# Designing a nanobody against a Bacteroidota DUF1330 protein

The target, a DUF1330 domain-containing protein from Bacteroidota: MSEEKAILVINAIVNKENMAEVPVYLENIMPVFAKNGGKPVGRYKTVQQLEGIDSPEMIAIFEFESVDVINTMINGADFTNLSDLRARVFDKLNMVICTEL

The starting binder, a nanobody (VHH) of 126 residues: QVQLVESGGGLVQAGGSLRLSCAVSGRTDAIAAVGWFRQAPGKEREFVATIISEDGRTLYADSVKGRFTISRDTAKNMVFLQMNSLKIEDTALYYCAVALMLVEPRLQYEDEYDYWGQGTQVTVSS

In silico complex, binder last:
């Protein structure tokens, strides 16, 4: 079975009282993504919400070798040990795994 | 966390040279790129140069290309900006900055950088 590249799309709303900790989170999470073969595709800031509710403030996109790699990483200790930091830094964090259409 | 301390600024005559240093400490294993920016009075902060941690590739603003050289000493966690053929318009507060995420087309934009030093002043006189 051929492996299909997977895209991790992350949408976040930052806790305004902890905005200075966004870089602290990045320095901890980026090595985890890199260890698992994650490559940054882009880093974006929301300009305007056109439809819906709960507009993210920032969006980050990463490419991984497969869906299975992402699922293994998300369930691994390196990722789960950052749960308290994630909860402190972000009011909302949405992560979805996508593949090419 | 990452801490950045710039040094080496000062007063220099036009045509002269100056070397800036950026001492980087803390989570240096998380650094994707180290860049230099500058801000003249009344102007927006502008990109000068960056060096990519993974492979040492460098990027320069057109206004400094050929005159400035960014380099590093990985063992000492130091990044340098050698500034030659200085002009009065190079007068500015120079900042060292660290990007934690490598999105290479965006490394000339200050929003891509996550940690900043306090700056070192360079003044070029006639």

The site has two parts. A helical stretch of the target presents Pro23, Val24, Leu26, Glu27, Asn28, Met30 and Pro31, and the neighbouring strands present Pro40, Val41, Gly42, Arg43, Lys45, Ala60 and Phe62. The nanobody approaches with its N-terminus and its CDR1 and CDR3 loops. Numbering runs sequentially along each chain and follows no antibody scheme.

Every structure and every verdict on binding here is computed, not measured. Each round edits the current lead, meaning the best design so far, and is judged against it.

## CDR3 across the helix and strands

What does p.Asp114Gln, in CDR3, do to the starting design?

The modelled interaction gets much weaker. Binder Asp114 rests against target Pro23 and forms a salt bridge with target Arg43, whereas the glutamine variant cannot be placed reliably on the target. Glutamine is polar but longer and uncharged, so loss of the charge pair is a likely cause. Asp114 stays.

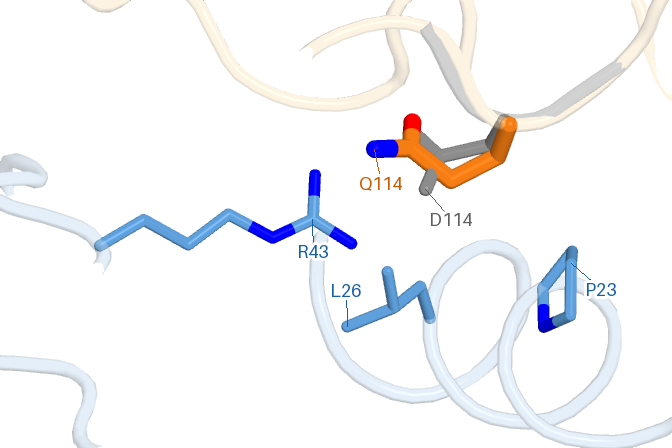
The p.Asp114Gln variant is laid onto the earlier design's pose, with the old side chain in gray, the new one in orange and target Pro23, Leu26 and Arg43 in blue. In every panel, a dashed line is a polar contact in that particular model; only those that persist from model to model count as bonds in the text.

How do the CDR3 edits p.Glu112Phe and p.Tyr115Arg fare together?

The pair is predicted to improve binding, and both edits enter the current lead. Binder Glu112 only grazes target Arg43, while Phe112 lies against it and adds a backbone hydrogen bond. Binder Arg115 keeps the tyrosine's contact with target Pro23 and turns a hydrogen bond to target Glu27 into a salt bridge.

Elsewhere, binder Val2 engages target Glu27 as binder Gln1 and Arg27 each lose a contact with it, and binder Met101 reaches target Ala60. Better packing and charge pairing may both contribute, but this round cannot divide the credit.

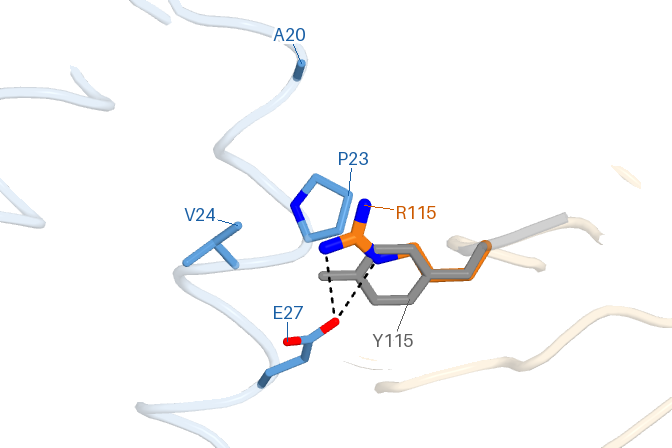
The p.Tyr115Arg edit is shown with target Ala20, Pro23, Val24 and Glu27.

Does p.Leu100Tyr, also in CDR3, help or hurt?

It is expected to help, and it is carried forward. Like the leucine, binder Tyr100 covers target Pro23, Leu26 and Glu27, but it also hydrogen-bonds to that glutamate. Tyrosine seems to suit this patch by combining a broad nonpolar face with a polar tip.

Other contacts shift too. Binder Gln1 regains its backbone hydrogen bond to target Glu27. Binder Val2 and Val103 stop packing against target Glu27 and Val41, respectively, and binder Phe112 loses its backbone bond to target Arg43.

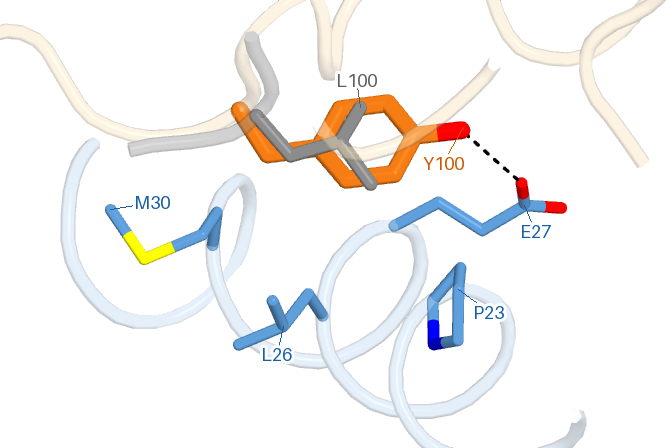
The p.Leu100Tyr edit appears beside target Pro23, Leu26, Glu27 and Met30.

What follows when p.Val103Glu puts an acid into CDR3?

The variant underperforms in silico by a wide margin and is dropped. Binder Val103 sits against target Pro40 and Gly42. Glu103 keeps the glycine contact and gains both a salt bridge to target Arg43 and a hydrogen bond to its backbone.

However, the contact with target Pro40 goes, binder Met101 leaves target Met30, and binder Phe112 leaves target Arg43. The new polar bonds apparently fail to repay the lost packing and the cost of drawing a charge out of water.

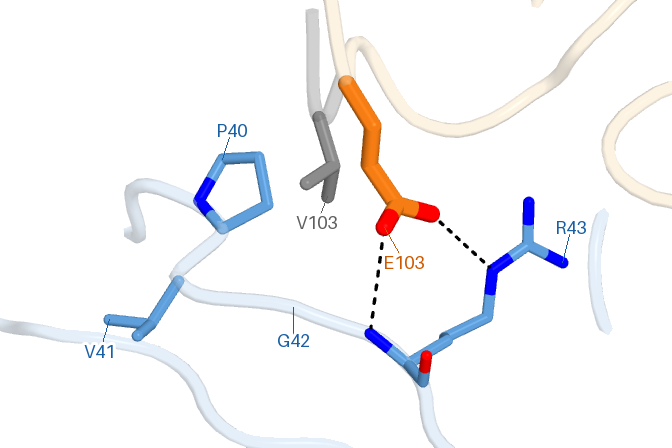
Target Pro40, Val41, Gly42 and Arg43 are drawn around p.Val103Glu.

How does the design respond to p.Met101Asp in the same loop?

The edit is predicted to impair binding severely, so methionine stays. Binder Met101 spans both parts of the site, touching target Met30 on the helix and target Pro40, Arg43 and Phe62 on the strands. With aspartate, no dependable bound arrangement emerges. A short, charged side chain is probably a poor filling for this largely nonpolar pocket, even with an arginine nearby.

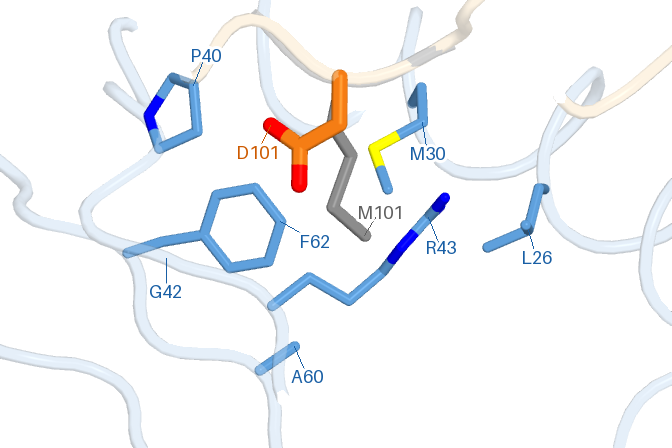
The p.Met101Asp edit is shown among target Leu26, Met30, Pro40, Gly42, Arg43, Ala60 and Phe62.

## CDR1 and CDR3 along the helix

What is the effect of p.Asp29Phe in CDR1?

The modelled interaction becomes far weaker, and the edit is discarded. Either side chain touches target Pro31, so the ring finds no new partner. Nearby, binder Arg27 loses its hydrogen bond to target Asn28 and settles against target Glu27. A disturbed loop may be responsible, though these small changes do not fully explain so large a drop.

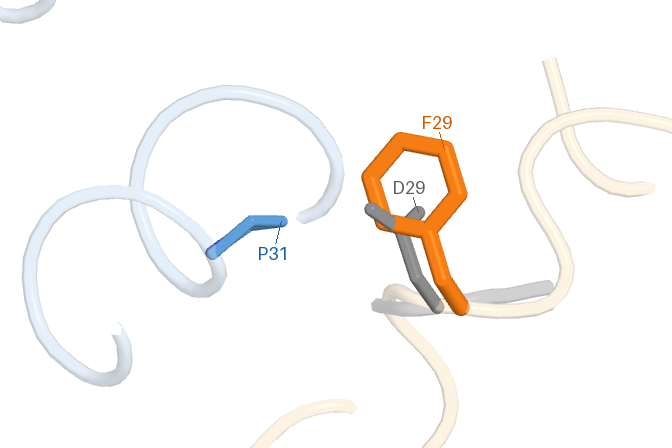
The p.Asp29Phe edit is drawn next to target Pro31.

What happens when p.Arg27His in CDR1 accompanies p.Arg115Trp in CDR3?

Together they are expected to hurt, and neither is kept. Binder Arg27 hydrogen-bonds to target Asn28 and touches target Pro31, whereas His27 only leans on target Glu27. Binder Trp115 still meets target Pro23 but cannot reproduce the arginine's salt bridge to target Glu27. Each edit removes a polar link, so either or both could be responsible.

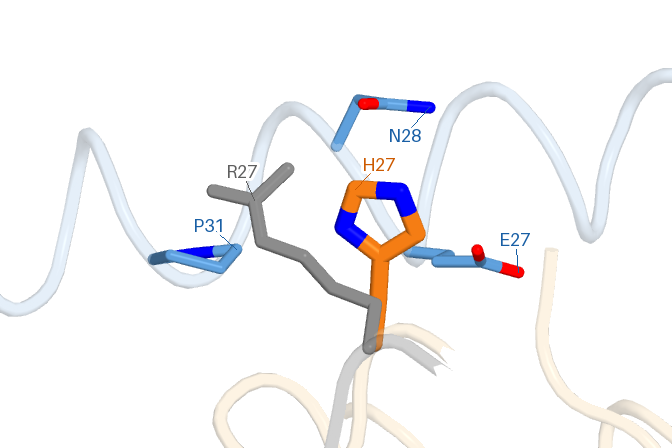
The p.Arg27His edit appears with target Glu27, Asn28 and Pro31.

How does the CDR3 edit p.Tyr100Ala compare with the current lead?

It underperforms badly in silico and is set aside. Binder Tyr100 lies across target Pro23, Leu26 and Glu27 and hydrogen-bonds to the last, while the alanine variant has no trustworthy position on the target. A lone methyl group presumably cannot cover that stretch of helix.

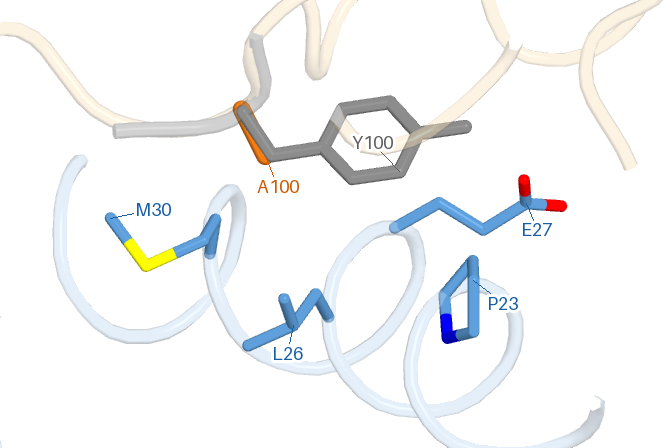
The p.Tyr100Ala variant is superimposed on the earlier design's pose, with target Pro23, Leu26, Glu27 and Met30.

What does p.Arg115Ile, at the end of CDR3, do by itself?

It is predicted to impair binding, so arginine remains. Binder Ile115 preserves the contact with target Pro23 but loses the salt bridge to target Glu27, which binder Arg27 now touches. This single edit suggests that the charge pair adds something nonpolar contact cannot supply, in keeping with the tryptophan variant.

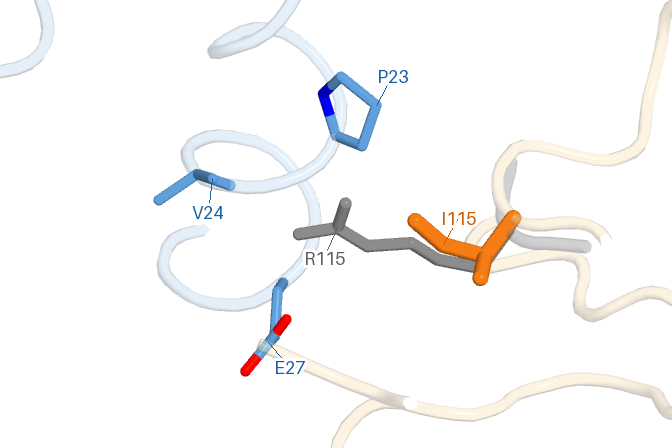
Target Pro23, Val24 and Glu27 are shown with p.Arg115Ile.

## The loops around target Arg43 and Pro31

Which way does p.Asp114Leu, in CDR3, move the prediction?

The modelled interaction weakens sharply, and the current lead stands. Binder Asp114 makes a salt bridge with target Arg43, and with leucine in its place the binding mode becomes uncertain. Leucine is branched like aspartate but has no charge. Since polar glutamine also fares poorly, the negative charge looks like the important feature.

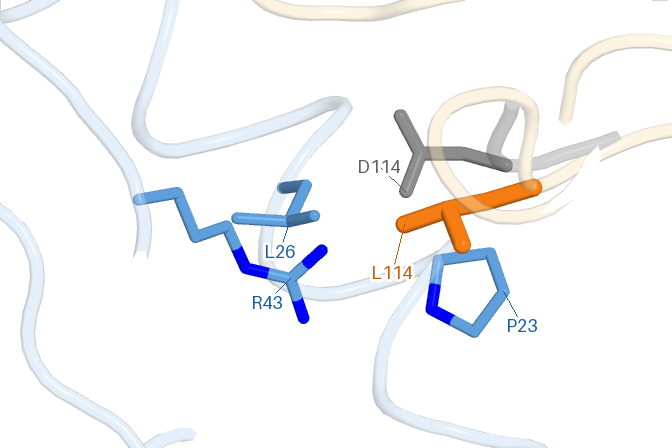
The p.Asp114Leu edit is drawn with target Pro23, Leu26 and Arg43.

What comes of adding a hydroxyl to CDR1 with p.Ala30Ser?

The edit is expected to hurt and is not adopted. Binder Ala30 and Ser30 both fit against target Glu27 and Pro31, so the contacts do not explain the difference. One possibility is that the hydroxyl is partly buried without gaining a hydrogen bond to the target.

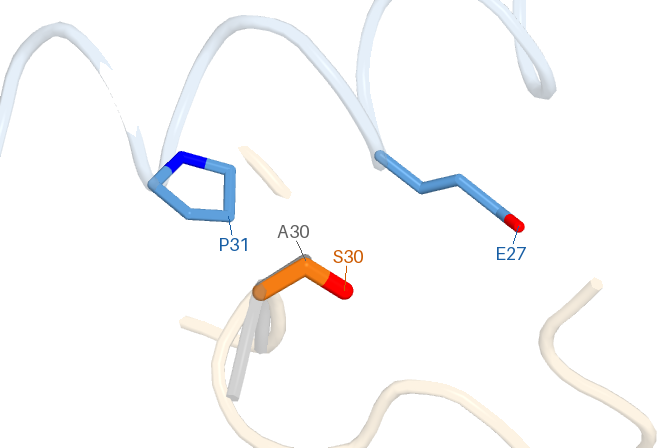
The p.Ala30Ser edit appears beside target Glu27 and Pro31.

How do p.Ile52Phe in CDR2 and p.Val103Gly in CDR3 perform as a pair?

They fall far behind the current lead in silico, and both are dropped. Binder position 52 has no lasting contact with the target as either residue. Binder Gly103 gives up the valine's packing against target Pro40 and Gly42 and may also loosen the loop. That is the more visible explanation, but an indirect effect of the phenylalanine cannot be excluded.

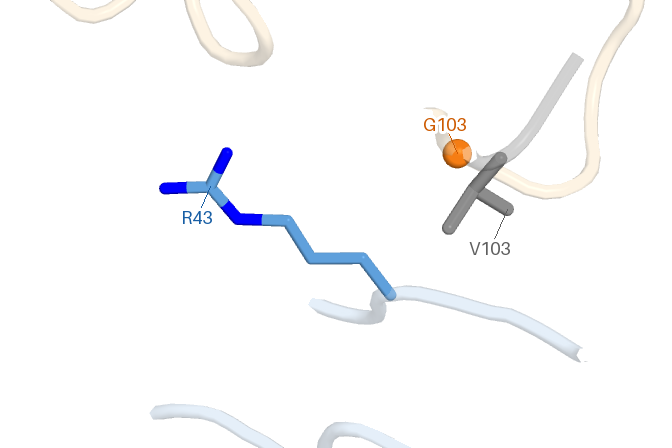
The p.Val103Gly edit is shown near target Arg43, with the old binder laid onto the new pose.

## The CDR3 face from target Pro23 to Arg43

What results from combining p.Tyr100Leu and p.Asp114Ser in CDR3?

Predicted binding is greatly impaired, and neither edit is retained. In the current lead, binder Tyr100 holds the target helix and binder Asp114 pairs with target Arg43, but the variant finds no convincing placement. Leucine at binder position 100 simply restores an earlier lead that does dock, which points to the serine, and probably its missing charge, as the reason the placement is lost.

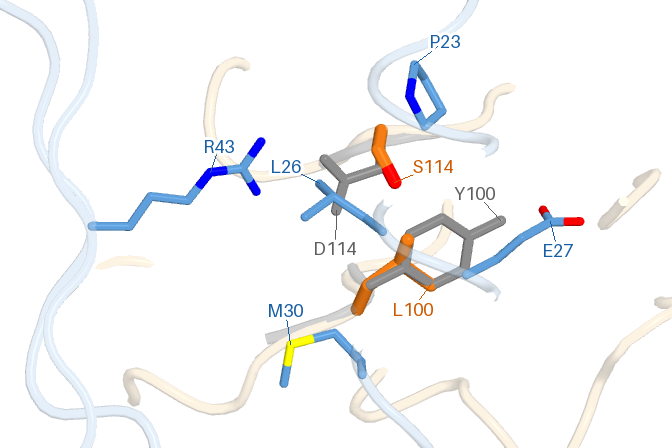
The variant with p.Tyr100Leu and p.Asp114Ser is overlaid on the earlier design's pose, with target Pro23, Leu26, Glu27, Met30 and Arg43.

What happens when p.Tyr100His exchanges one aromatic ring for another?

The modelled interaction gets much weaker, so tyrosine stays. Binder His100 still touches target Leu26 and Glu27 and keeps the hydrogen bond to the latter, but it no longer reaches target Pro23. At target Glu27, binder Gln1 loses its backbone bond while binder Val2 gains a contact. The hydrogen bond alone appears insufficient when the ring is smaller and more polar.

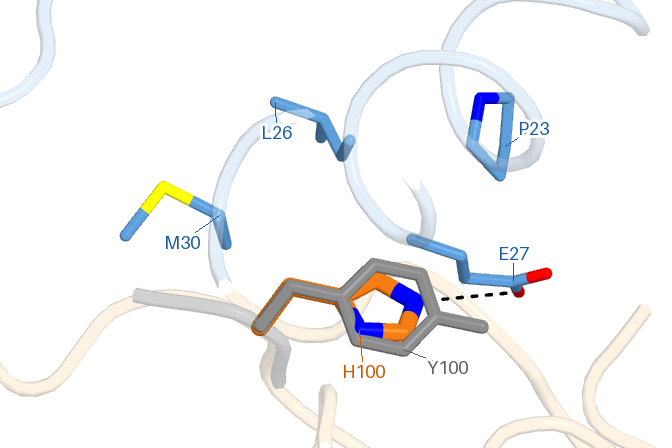
Target Pro23, Leu26, Glu27 and Met30 are drawn around p.Tyr100His.

How does p.Tyr100Thr fare at the same position?

It is expected to hurt considerably and is rejected. In place of the tyrosine's packing and hydrogen bond, binder Thr100 merely brushes target Leu26, Glu27 and Met30. Binder Gln1 also loses its backbone bond to target Glu27, and binder Phe112 comes away from target Arg43. Like alanine, threonine is probably too short.

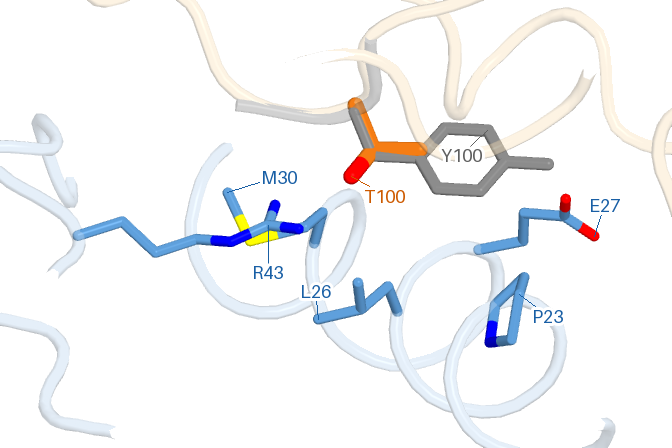
The p.Tyr100Thr edit is shown with target Pro23, Leu26, Glu27, Met30 and Arg43.

What do the CDR3 edits p.Tyr100Glu and p.Phe112Met do jointly?

The variant heavily underperforms in silico, leaving the current lead unchanged. It replaces binder Tyr100 on the target helix and binder Phe112 on target Arg43, and the resulting complex is too uncertain for contacts to be read. The new glutamate could be repelled by target Glu27, but the effects of the two edits cannot be separated.

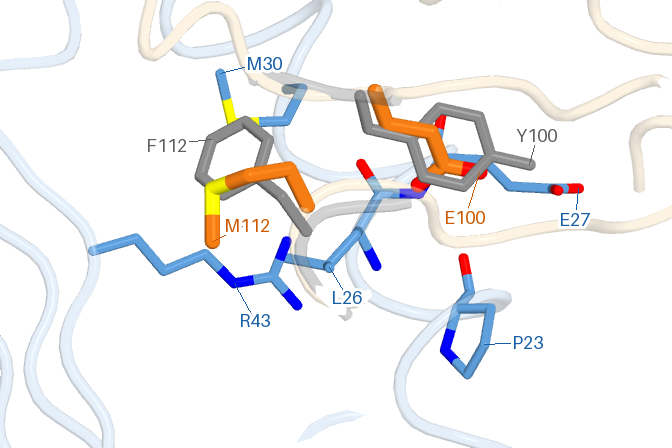
The variant with p.Tyr100Glu and p.Phe112Met is laid onto the earlier design's pose, beside target Pro23, Leu26, Glu27, Met30 and Arg43.

Does p.Leu102Gly, in CDR3, strengthen or weaken the modelled interaction?

It weakens it, and leucine is kept. Binder position 102 only skims target Pro40 before and after, and binder Arg27 gains a contact with target Glu27, so the contacts offer no clear reason. Glycine may make the loop more flexible between binder Met101 and Val103, both of which rest on the target.

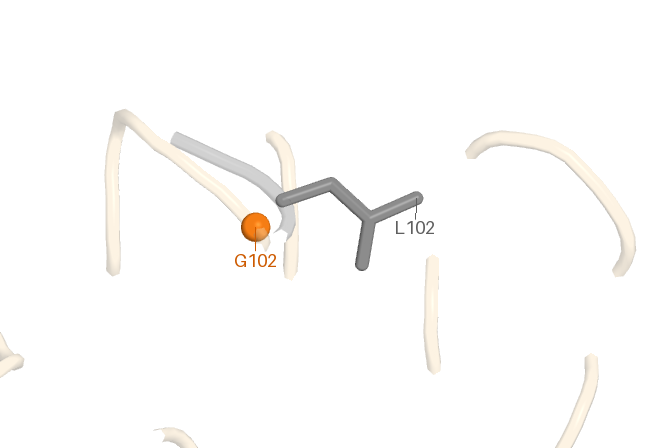
The p.Leu102Gly edit is shown with no target residue close enough to be drawn.

What does p.Val103Ile, which adds one carbon to CDR3, do?

The variant outperforms the current lead in silico and replaces it. Binder Ile103 keeps the valine's contacts with target Pro40 and Gly42 and extends to target Arg43. Isoleucine has the same branched, nonpolar character with more reach, which plausibly lets it cover more of the strand without the disruption seen with glutamate.

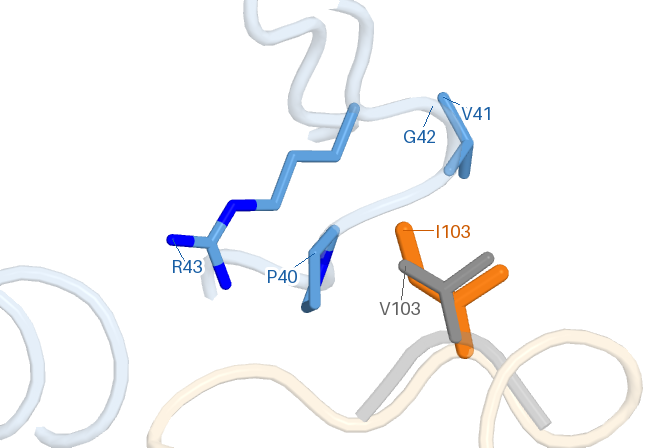
The p.Val103Ile edit appears with target Pro40, Val41, Gly42 and Arg43.

## The whole interface

The best design overall carries p.Leu100Tyr, p.Val103Ile, p.Glu112Phe and p.Tyr115Arg, all in CDR3. It far outperforms the starting nanobody in silico, and its interface is predicted with confidence.

Its sequence: QVQLVESGGGLVQAGGSLRLSCAVSGRTDAIAAVGWFRQAPGKEREFVATIISEDGRTLYADSVKGRFTISRDTAKNMVFLQMNSLKIEDTALYYCAVAYMLIEPRLQYEDFYDRWGQGTQVTVSS

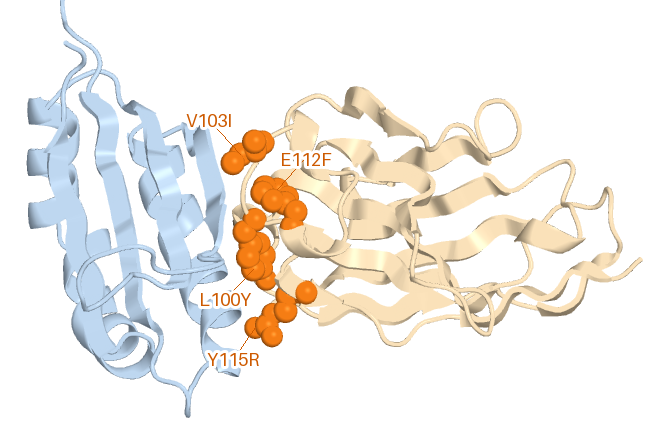
The final complex is shown with the target in pale blue, the binder in pale orange and the side chains that differ from the start as orange spheres.

On the helix, the predictions favor a large, mostly nonpolar side chain at binder position 100. Tyrosine is the best of those tried, covering target Pro23 and Leu26 while hydrogen-bonding to target Glu27. That glutamate also takes a salt bridge from binder Arg115 and backbone hydrogen bonds from binder Gln1 and Val2. In CDR1, the original Arg27, Asp29 and small Ala30 are favored around target Pro31, with the arginine bonding to target Asn28.

Toward the strands, the predictions favor nonpolar binder Met101 reaching between target Met30 and Phe62, and binder Ile103 along target Pro40, Gly42 and Arg43. Target Arg43 is best served by a negative charge from binder Asp114. Binder Phe112 lies against it too, although its own contribution is never isolated.

The predictions argue against neutralizing binder position 114, placing small or strongly polar residues at 100, putting acids at 101 or 103, and removing the positive charge at 115. They also disfavor glycine at binder position 102 and possibly 103, phenylalanine at 29 and serine at 30.